Client: The target is HybE, a [NiFe]-hydrogenase assembly chaperone from Pseudomonadota.

Target sequence: MRIPAWTPPPPVVATPWAASPQDAVQAHFDTVWRTAMQGLPFVNDALQVRALRFARIDGDWLGGLVTPWCVQLMLLPGGGTLWADVSAGTRSPVALPVGTLPFIADSSDGLLPAFQYFPLVNSVSGLADMATAEAVVRDALRTALTAPETPESPPKPAVDRGRREFLRLSGGR

Starting minibinder: MKDFSGLRFIIFDDDGDELDDKAKTELFKEIAEELGITEDELKDIAKYFDSYAKKGQVFMTVEEFKEIVEEEAKR

Modelled complex:
Amino acid sequence: MRIPAWTPPPPVVATPWAASPQDAVQAHFDTVWRTAMQGLPFVNDALQVRALRFARIDGDWLGGLVTPWCVQLMLLPGGGTLWADVSAGTRSPVALPVGTLPFIADSSDGLLPAFQYFPLVNSVSGLADMATAEAVVRDALRTALTAPETPESPPKPAVDRGRREFLRLSGGR
Amino acid sequence: MKDFSGLRFIIFDDDGDELDDKAKTELFKEIAEELGITEDELKDIAKYFDSYAKKGQVFMTVEEFKEIVEEEAKR
Repeated sequence: MRIPAWTPPPPVVATPWAASPQDAVQAHFDTVWRTAMQGLPFVNDALQVRALRFARIDGDWLGGLVTPWCVQLMLLPGGGTLWADVSAGTRSPVALPVGTLPFIADSSDGLLPAFQYFPLVNSVSGLADMATAEAVVRDALRTALTAPETPESPPKPAVDRGRREFLRLSGGR
Repeated sequence: MKDFSGLRFIIFDDDGDELDDKAKTELFKEIAEELGITEDELKDIAKYFDSYAKKGQVFMTVEEFKEIVEEEAKR
């Protein structure tokens, strides 16, 4: 099979959010739910769209999103040092206290022209309810914003964490 | 058949690692061989799974992805 030719769009020059983007994230994904996602076979109807816990971190906005089809961290520009303008579909290394995490860049029309996300679940199908899904977000935010116990060794480049290693730290098993 | 166009599928293997574009292509080829579907049928199915997201991004495992493709191929 031949993959269709696809070239990433040029990076969108992102306008920083002066105040929390949480309501815009909520509204954008509510629109996606209403117009595009209902009735699809992978949707978990026990979940609903909820943007939560957006806070300014190093001048940018980090928060979480639960939907019937994805549960993720989200990064939006605030004029700080975490956000970098990159093309949709590419990976963006985000230097958080836990280490550098590979966020995925995306764009959309309307209120949310540029954002980056980090998937917190392999699938939403195992999440029984919103309380469970929101706990995943809260635990992931706590883990992402907690520096690991640092050895006394010299500073290294930011620790590059794979998604699997991060989820192990966040979920606690 | 539901309209999957405009979705970005983020697919995770058994170890929880995301498949890259090459691995997704190989997965599609594996599924096509298992199902015995033609190249044209696979192209029709693949266009629903190979767009960058206008609607959104959905996360699933390799096994869930195979189940969805198998179900759509029967229609």

Consultant: All structures here are computed, so every effect on binding is a prediction, not a measurement.

Client: The first round is R8K. Binder R8, in a loop, only grazes target A88, G89, I104 and Y117. How does the variant stack up against the starting design?

Consultant: Far ahead in predicted binding, so it becomes the parent sequence. K8 forms a salt bridge with target D106, which the shorter lysine may reach more comfortably. The pose also shifts: binder F4 leaves target L40, P41 and F42, binder F49 settles against P41 and F42, and binder Y52 meets target A36. The gain may owe something to both changes.

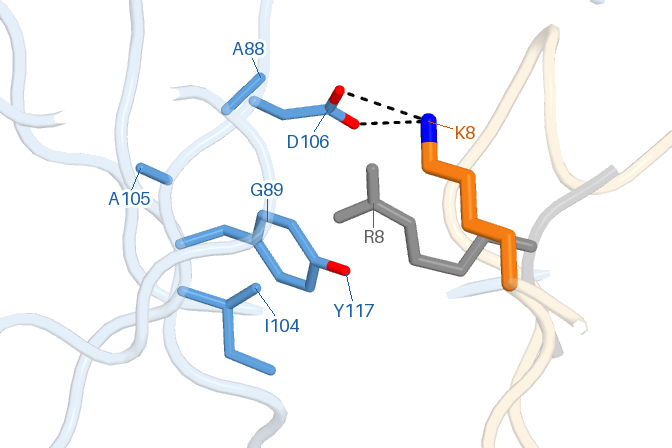
R8K near target D106, I104 and Y117, with the old side chain gray, the new one orange and target residues blue. The close-ups each come from a single predicted structure, whose polar contacts are dashed; the text follows the consensus of the predictions, so the two can differ.

Client: Binder V58, in a loop, rests against target F42. How would binding shift with V58R?

Consultant: It would likely weaken sharply. R58 still touches F42, and binder G56 gains a backbone hydrogen bond to target W69, but binder Q57 loses its packing with target C70 and Q72, and binder M60 leaves F42. A long, charged side chain probably disturbs this hydrophobic patch.

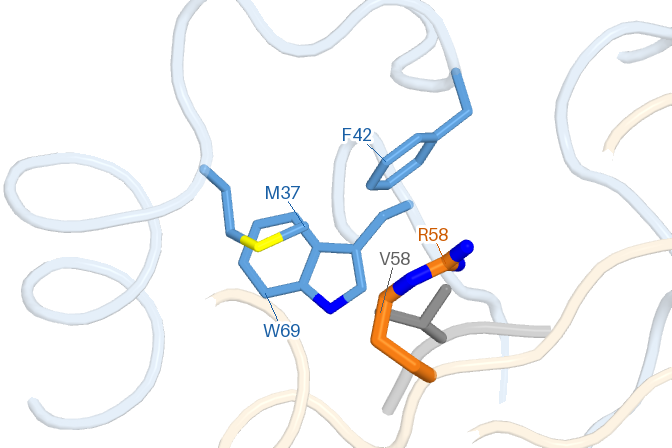
V58R with target M37, F42 and W69.

Client: Binder D15, also in a loop, lies against target R164. Where does D15I land relative to the parent sequence?

Consultant: Far below it, with no reliable binding pose predicted. Isoleucine removes a negative charge beside an arginine, and its branched shape may also strain the loop.

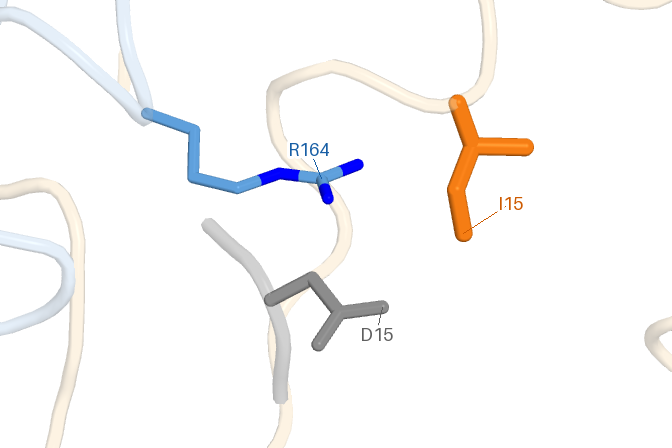
D15I overlaid on the parent pose, beside target R164.

Client: Binder F59, in the second strand, contacts target C70, P119 and V121. Does F59L raise, lower or preserve binding?

Consultant: It lowers predicted binding greatly. L59 keeps C70 and P119 but misses V121, while binder Q57 loses target F115 and binder M60 loses target F42. Leucine seems too small to fill the ring's space and support its neighbors.

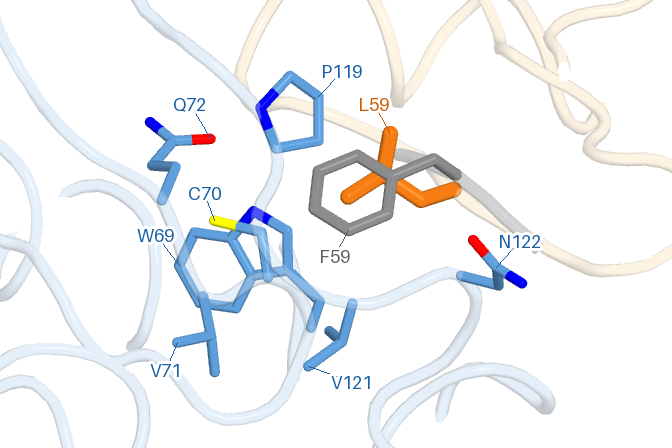
F59L among target C70, P119 and V121.

Client: Binder K22, in the first helix, has no lasting target contact. How does K22D stack up?

Consultant: Roughly level in the predictions, so the parent sequence keeps K22. D22 makes no lasting contact either, which probably explains why reversing the charge matters so little.

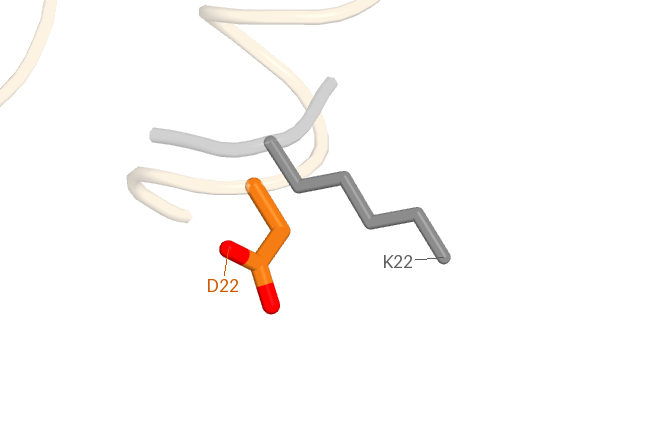
K22D, with no target residue close enough to draw.

Client: Binder loop residues D17 and E18 form salt bridges with target R164 and R91, respectively. How would binding shift with D17T and E18F together?

Consultant: It would likely weaken a great deal, and the model cannot place the binder with confidence. Removing the acids that face these arginines is a plausible cause, though neither edit can be singled out.

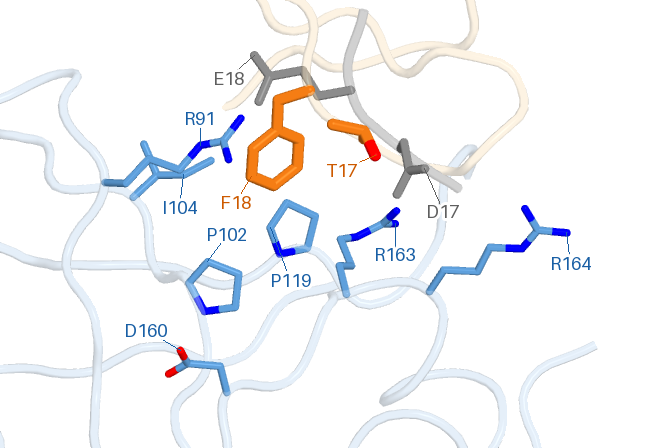
D17T and E18F near target R91, R163 and R164.

Client: Binder F12, in the first strand, sits against target P119, N122 and R163. Where does F12L land?

Consultant: Far below the parent sequence, without a dependable predicted pose. A flat aromatic ring can lie against proline and arginine, and being hydrophobic is apparently not enough to replace it.

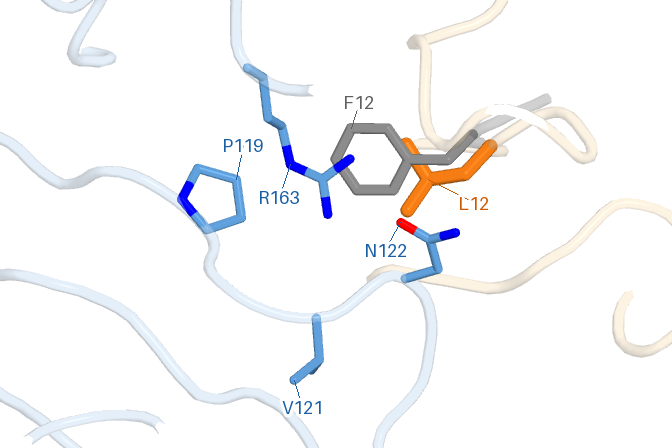
F12L beside target P119, N122 and R163.

Client: Binder Y52, in the second helix, touches target A36, M37 and L40. Does Y52L raise, lower or preserve binding?

Consultant: It lowers predicted binding. L52 keeps L40 and picks up target F42, but gives up A36 and M37. Binder I10 gains target Y117, while binder F49 loses target P41. Tyrosine's shape probably suits the stretch toward A36 and M37 better.

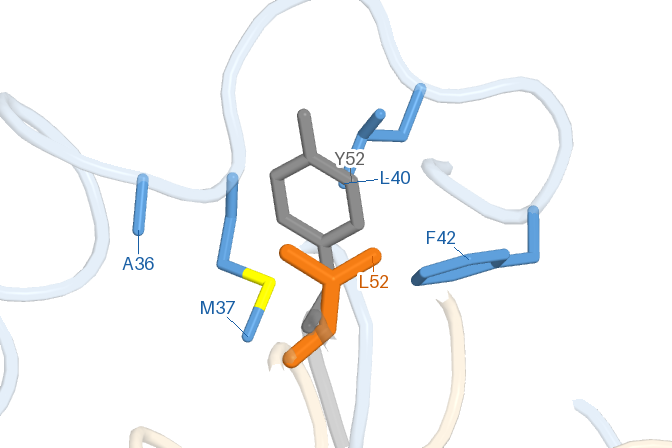
Y52L with target A36, M37, L40 and F42.

Client: Binder K8 pairs with target D106, and binder F49, in the second helix, covers target P41 and F42. How does K8P with F49I stack up?

Consultant: Far behind, by prediction. Neither new residue holds a target contact. Binder Y52 also loses target A36 and M37, and binder M60 loses F42. The missing salt bridge, the missing ring or proline's backbone constraint could each contribute.

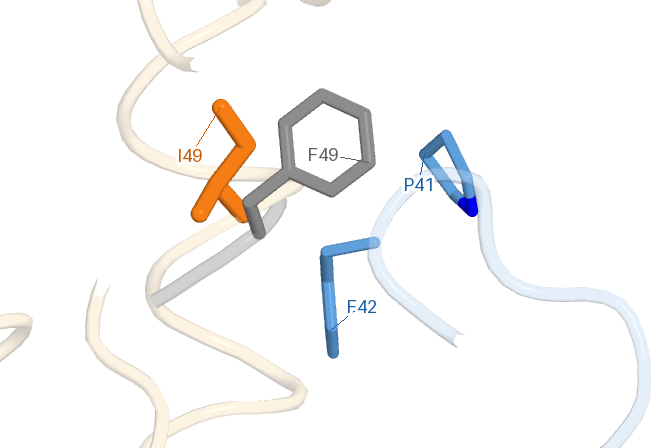
F49I beside target P41 and F42.

Client: Binder G16, in a loop, hydrogen-bonds through its backbone to target R163, and binder E18 pairs with target R91. How would binding shift with G16R and E18Q?

Consultant: It would likely weaken severely, and no convincing pose emerges. Together the edits make the loop more positive where it faces arginines, and glycine may permit a backbone shape that arginine resists. Their shares cannot be separated.

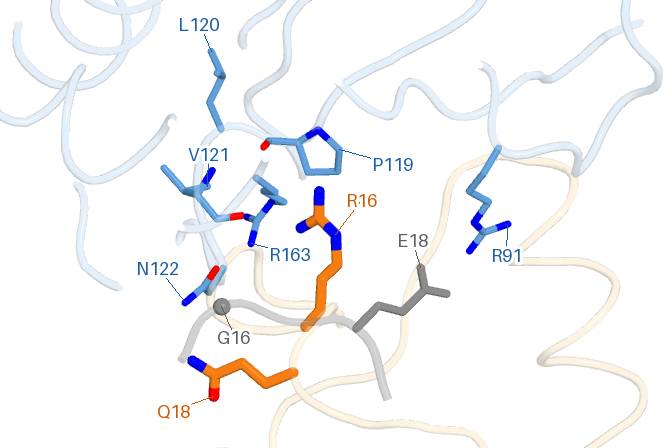
G16R and E18Q overlaid on the parent pose, near target R91 and R163.

Client: Binder F49 contacts target P41 and F42, and binder M60, in the second strand, also meets F42. Where does F49N with M60A land?

Consultant: Far below the parent sequence in the predictions, with its placement uncertain. One edit is polar and the other small, so together they probably strip too much hydrophobic cover from F42.

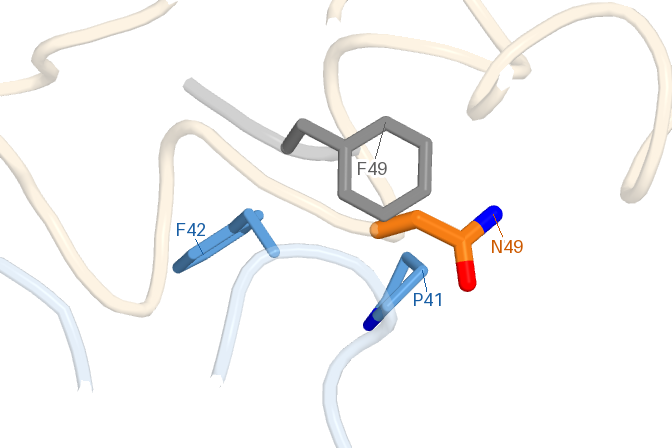
F49N overlaid on the parent pose, beside target P41 and F42.

Client: Back to binder V58, against target F42. Does V58F raise, lower or preserve binding?

Consultant: It lowers predicted binding, though less than arginine does. F58 keeps F42 and adds target W69, yet binder Q57 again loses its packing with target C70 and Q72. The ring's bulk may displace its neighbor, costing more than the new contact gives.

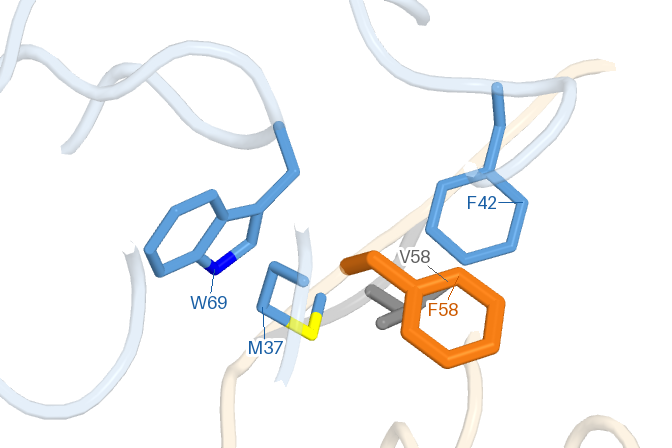
V58F with target M37, F42 and W69.

Client: How does V58M, at that same contact with target F42, stack up?

Consultant: Behind the parent sequence in predicted binding. M58 still touches F42, but binder M60 no longer does. Even a flexible hydrophobic side chain fares worse, which suggests that valine's compact shape matters.

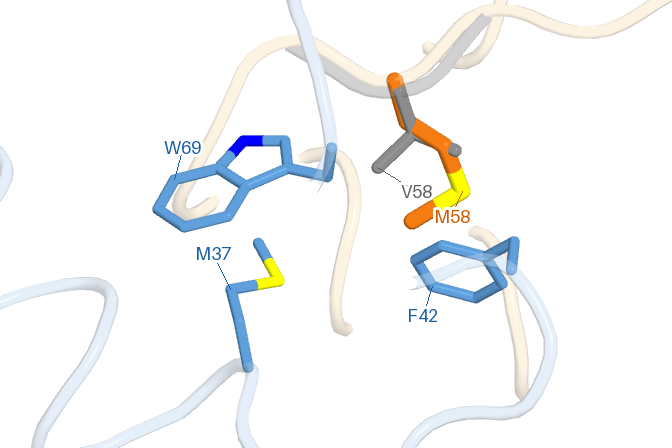
V58M with target M37, F42 and W69.

Client: Binder Y52 spans target A36, M37 and L40, while binder V58 meets target F42. How would binding shift with Y52W and V58Y?

Consultant: It would likely weaken considerably. W52 touches target L40 and P41, and Y58 trades F42 for M37. Binder F59 gains target N122, but binder F49 loses F42. Enlarging both residues probably crowds the patch, though neither can be blamed alone.

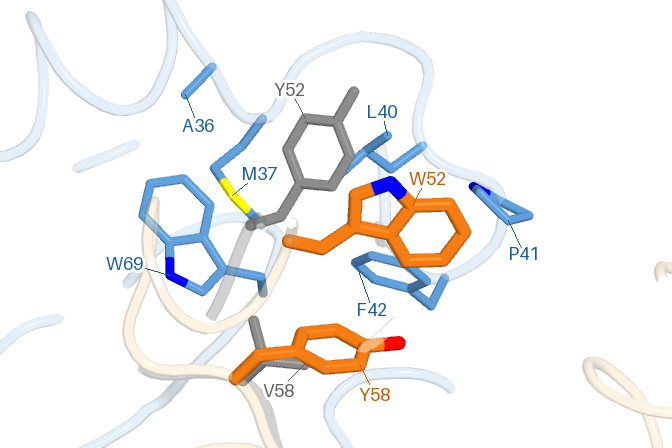
Y52W and V58Y near target M37, L40, P41 and F42.

Client: Binder K8 has its salt bridge with target D106, while binder D44, in the second helix, makes no persistent contact. Where does K8A with D44S land?

Consultant: Below the parent sequence, as modeled. Neither A8 nor S44 engages the target. The lost salt bridge is the likelier cause, but an effect of D44S cannot be excluded.

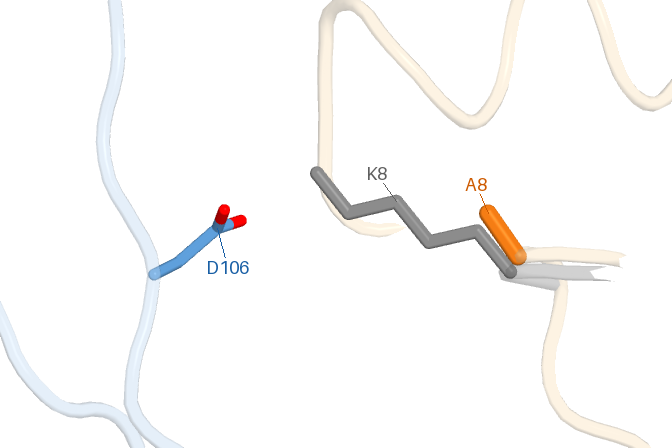
K8A beside target D106.

Client: Returning to binder F12, against target P119, N122 and R163, does F12K raise, lower or preserve binding?

Consultant: It lowers predicted binding greatly, leaving no trustworthy pose. As with leucine, the missing ring is the likely problem, and a positive charge near R163 may add to it.

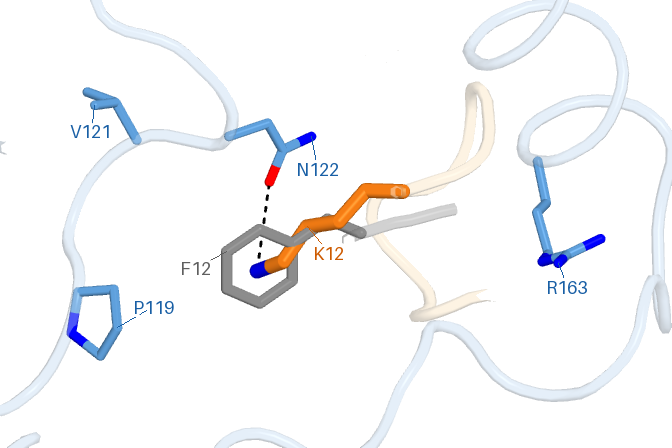
F12K beside target P119, N122 and R163.

Client: Binder F49 covers target P41 and F42. Binder Q57, in a loop, touches target F29, C70, Q72, F115 and Y117, and hydrogen-bonds to Q72, D106 and, through a backbone interaction, W69. How does F49Y with Q57N stack up?

Consultant: Ahead in predicted binding, so both edits enter the parent sequence. Y49 keeps P41 but not F42. N57 retains the hydrogen bonds to Q72 and D106 and lies against Q72, F115 and Y117, while giving up F29, C70 and W69. The shorter amide may fit more easily, but the contacts do not explain the gain, and neither edit earns the credit alone.

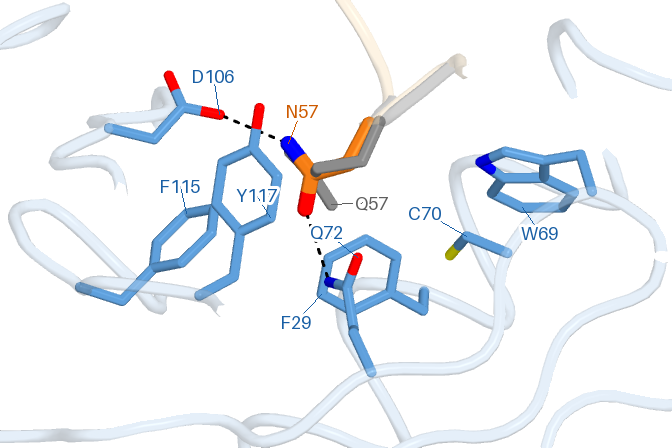
Q57N among target Q72, D106, F115 and Y117.

Client: Which design is best overall?

Consultant: That last variant, carrying R8K, F49Y and Q57N. It has a confidently modeled interface and is predicted to bind far better than the starting design.

Final sequence: MKDFSGLKFIIFDDDGDELDDKAKTELFKEIAEELGITEDELKDIAKYYDSYAKKGNVFMTVEEFKEIVEEEAKR

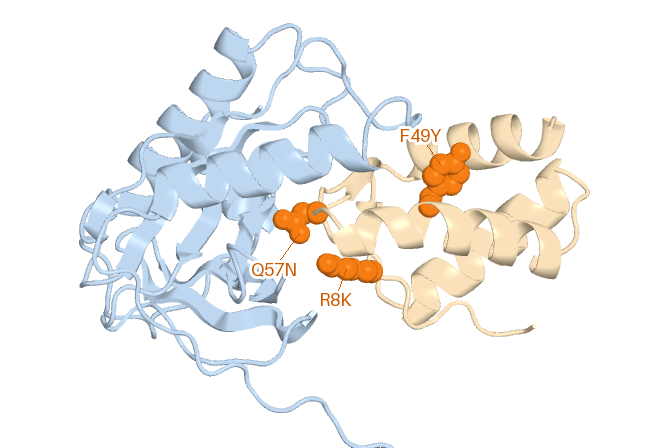
The final complex, with the target pale blue, the binder pale orange and side chains that differ from the start as orange spheres.

Client: What does this target want from a binder?

Consultant: The predictions favor phenylalanine at binder positions 12 and 59, both against target P119, with F12 also meeting R163 and F59 reaching C70 and V121. Leucine is a poor substitute at either.

Along the target's hydrophobic patch from A36 to F42, they favor a close fit: tyrosine at binder position 52, compact valine at 58 and, on evidence from paired edits, an aromatic ring at 49 and methionine at 60.

Among polar contacts, they favor binder K8 opposite target D106, and an amide at 57 bonding to target Q72 and D106, with asparagine preferred in combination with Y49. They also favor keeping the binder's acidic loop of D15, G16, D17 and E18 facing target R91, R163 and R164, although only D15 is changed on its own.

The predictions argue against removing that loop's negative charge, losing the aromatic rings or adding bulk at 58. Binder position 22, away from the interface, appears to tolerate either charge.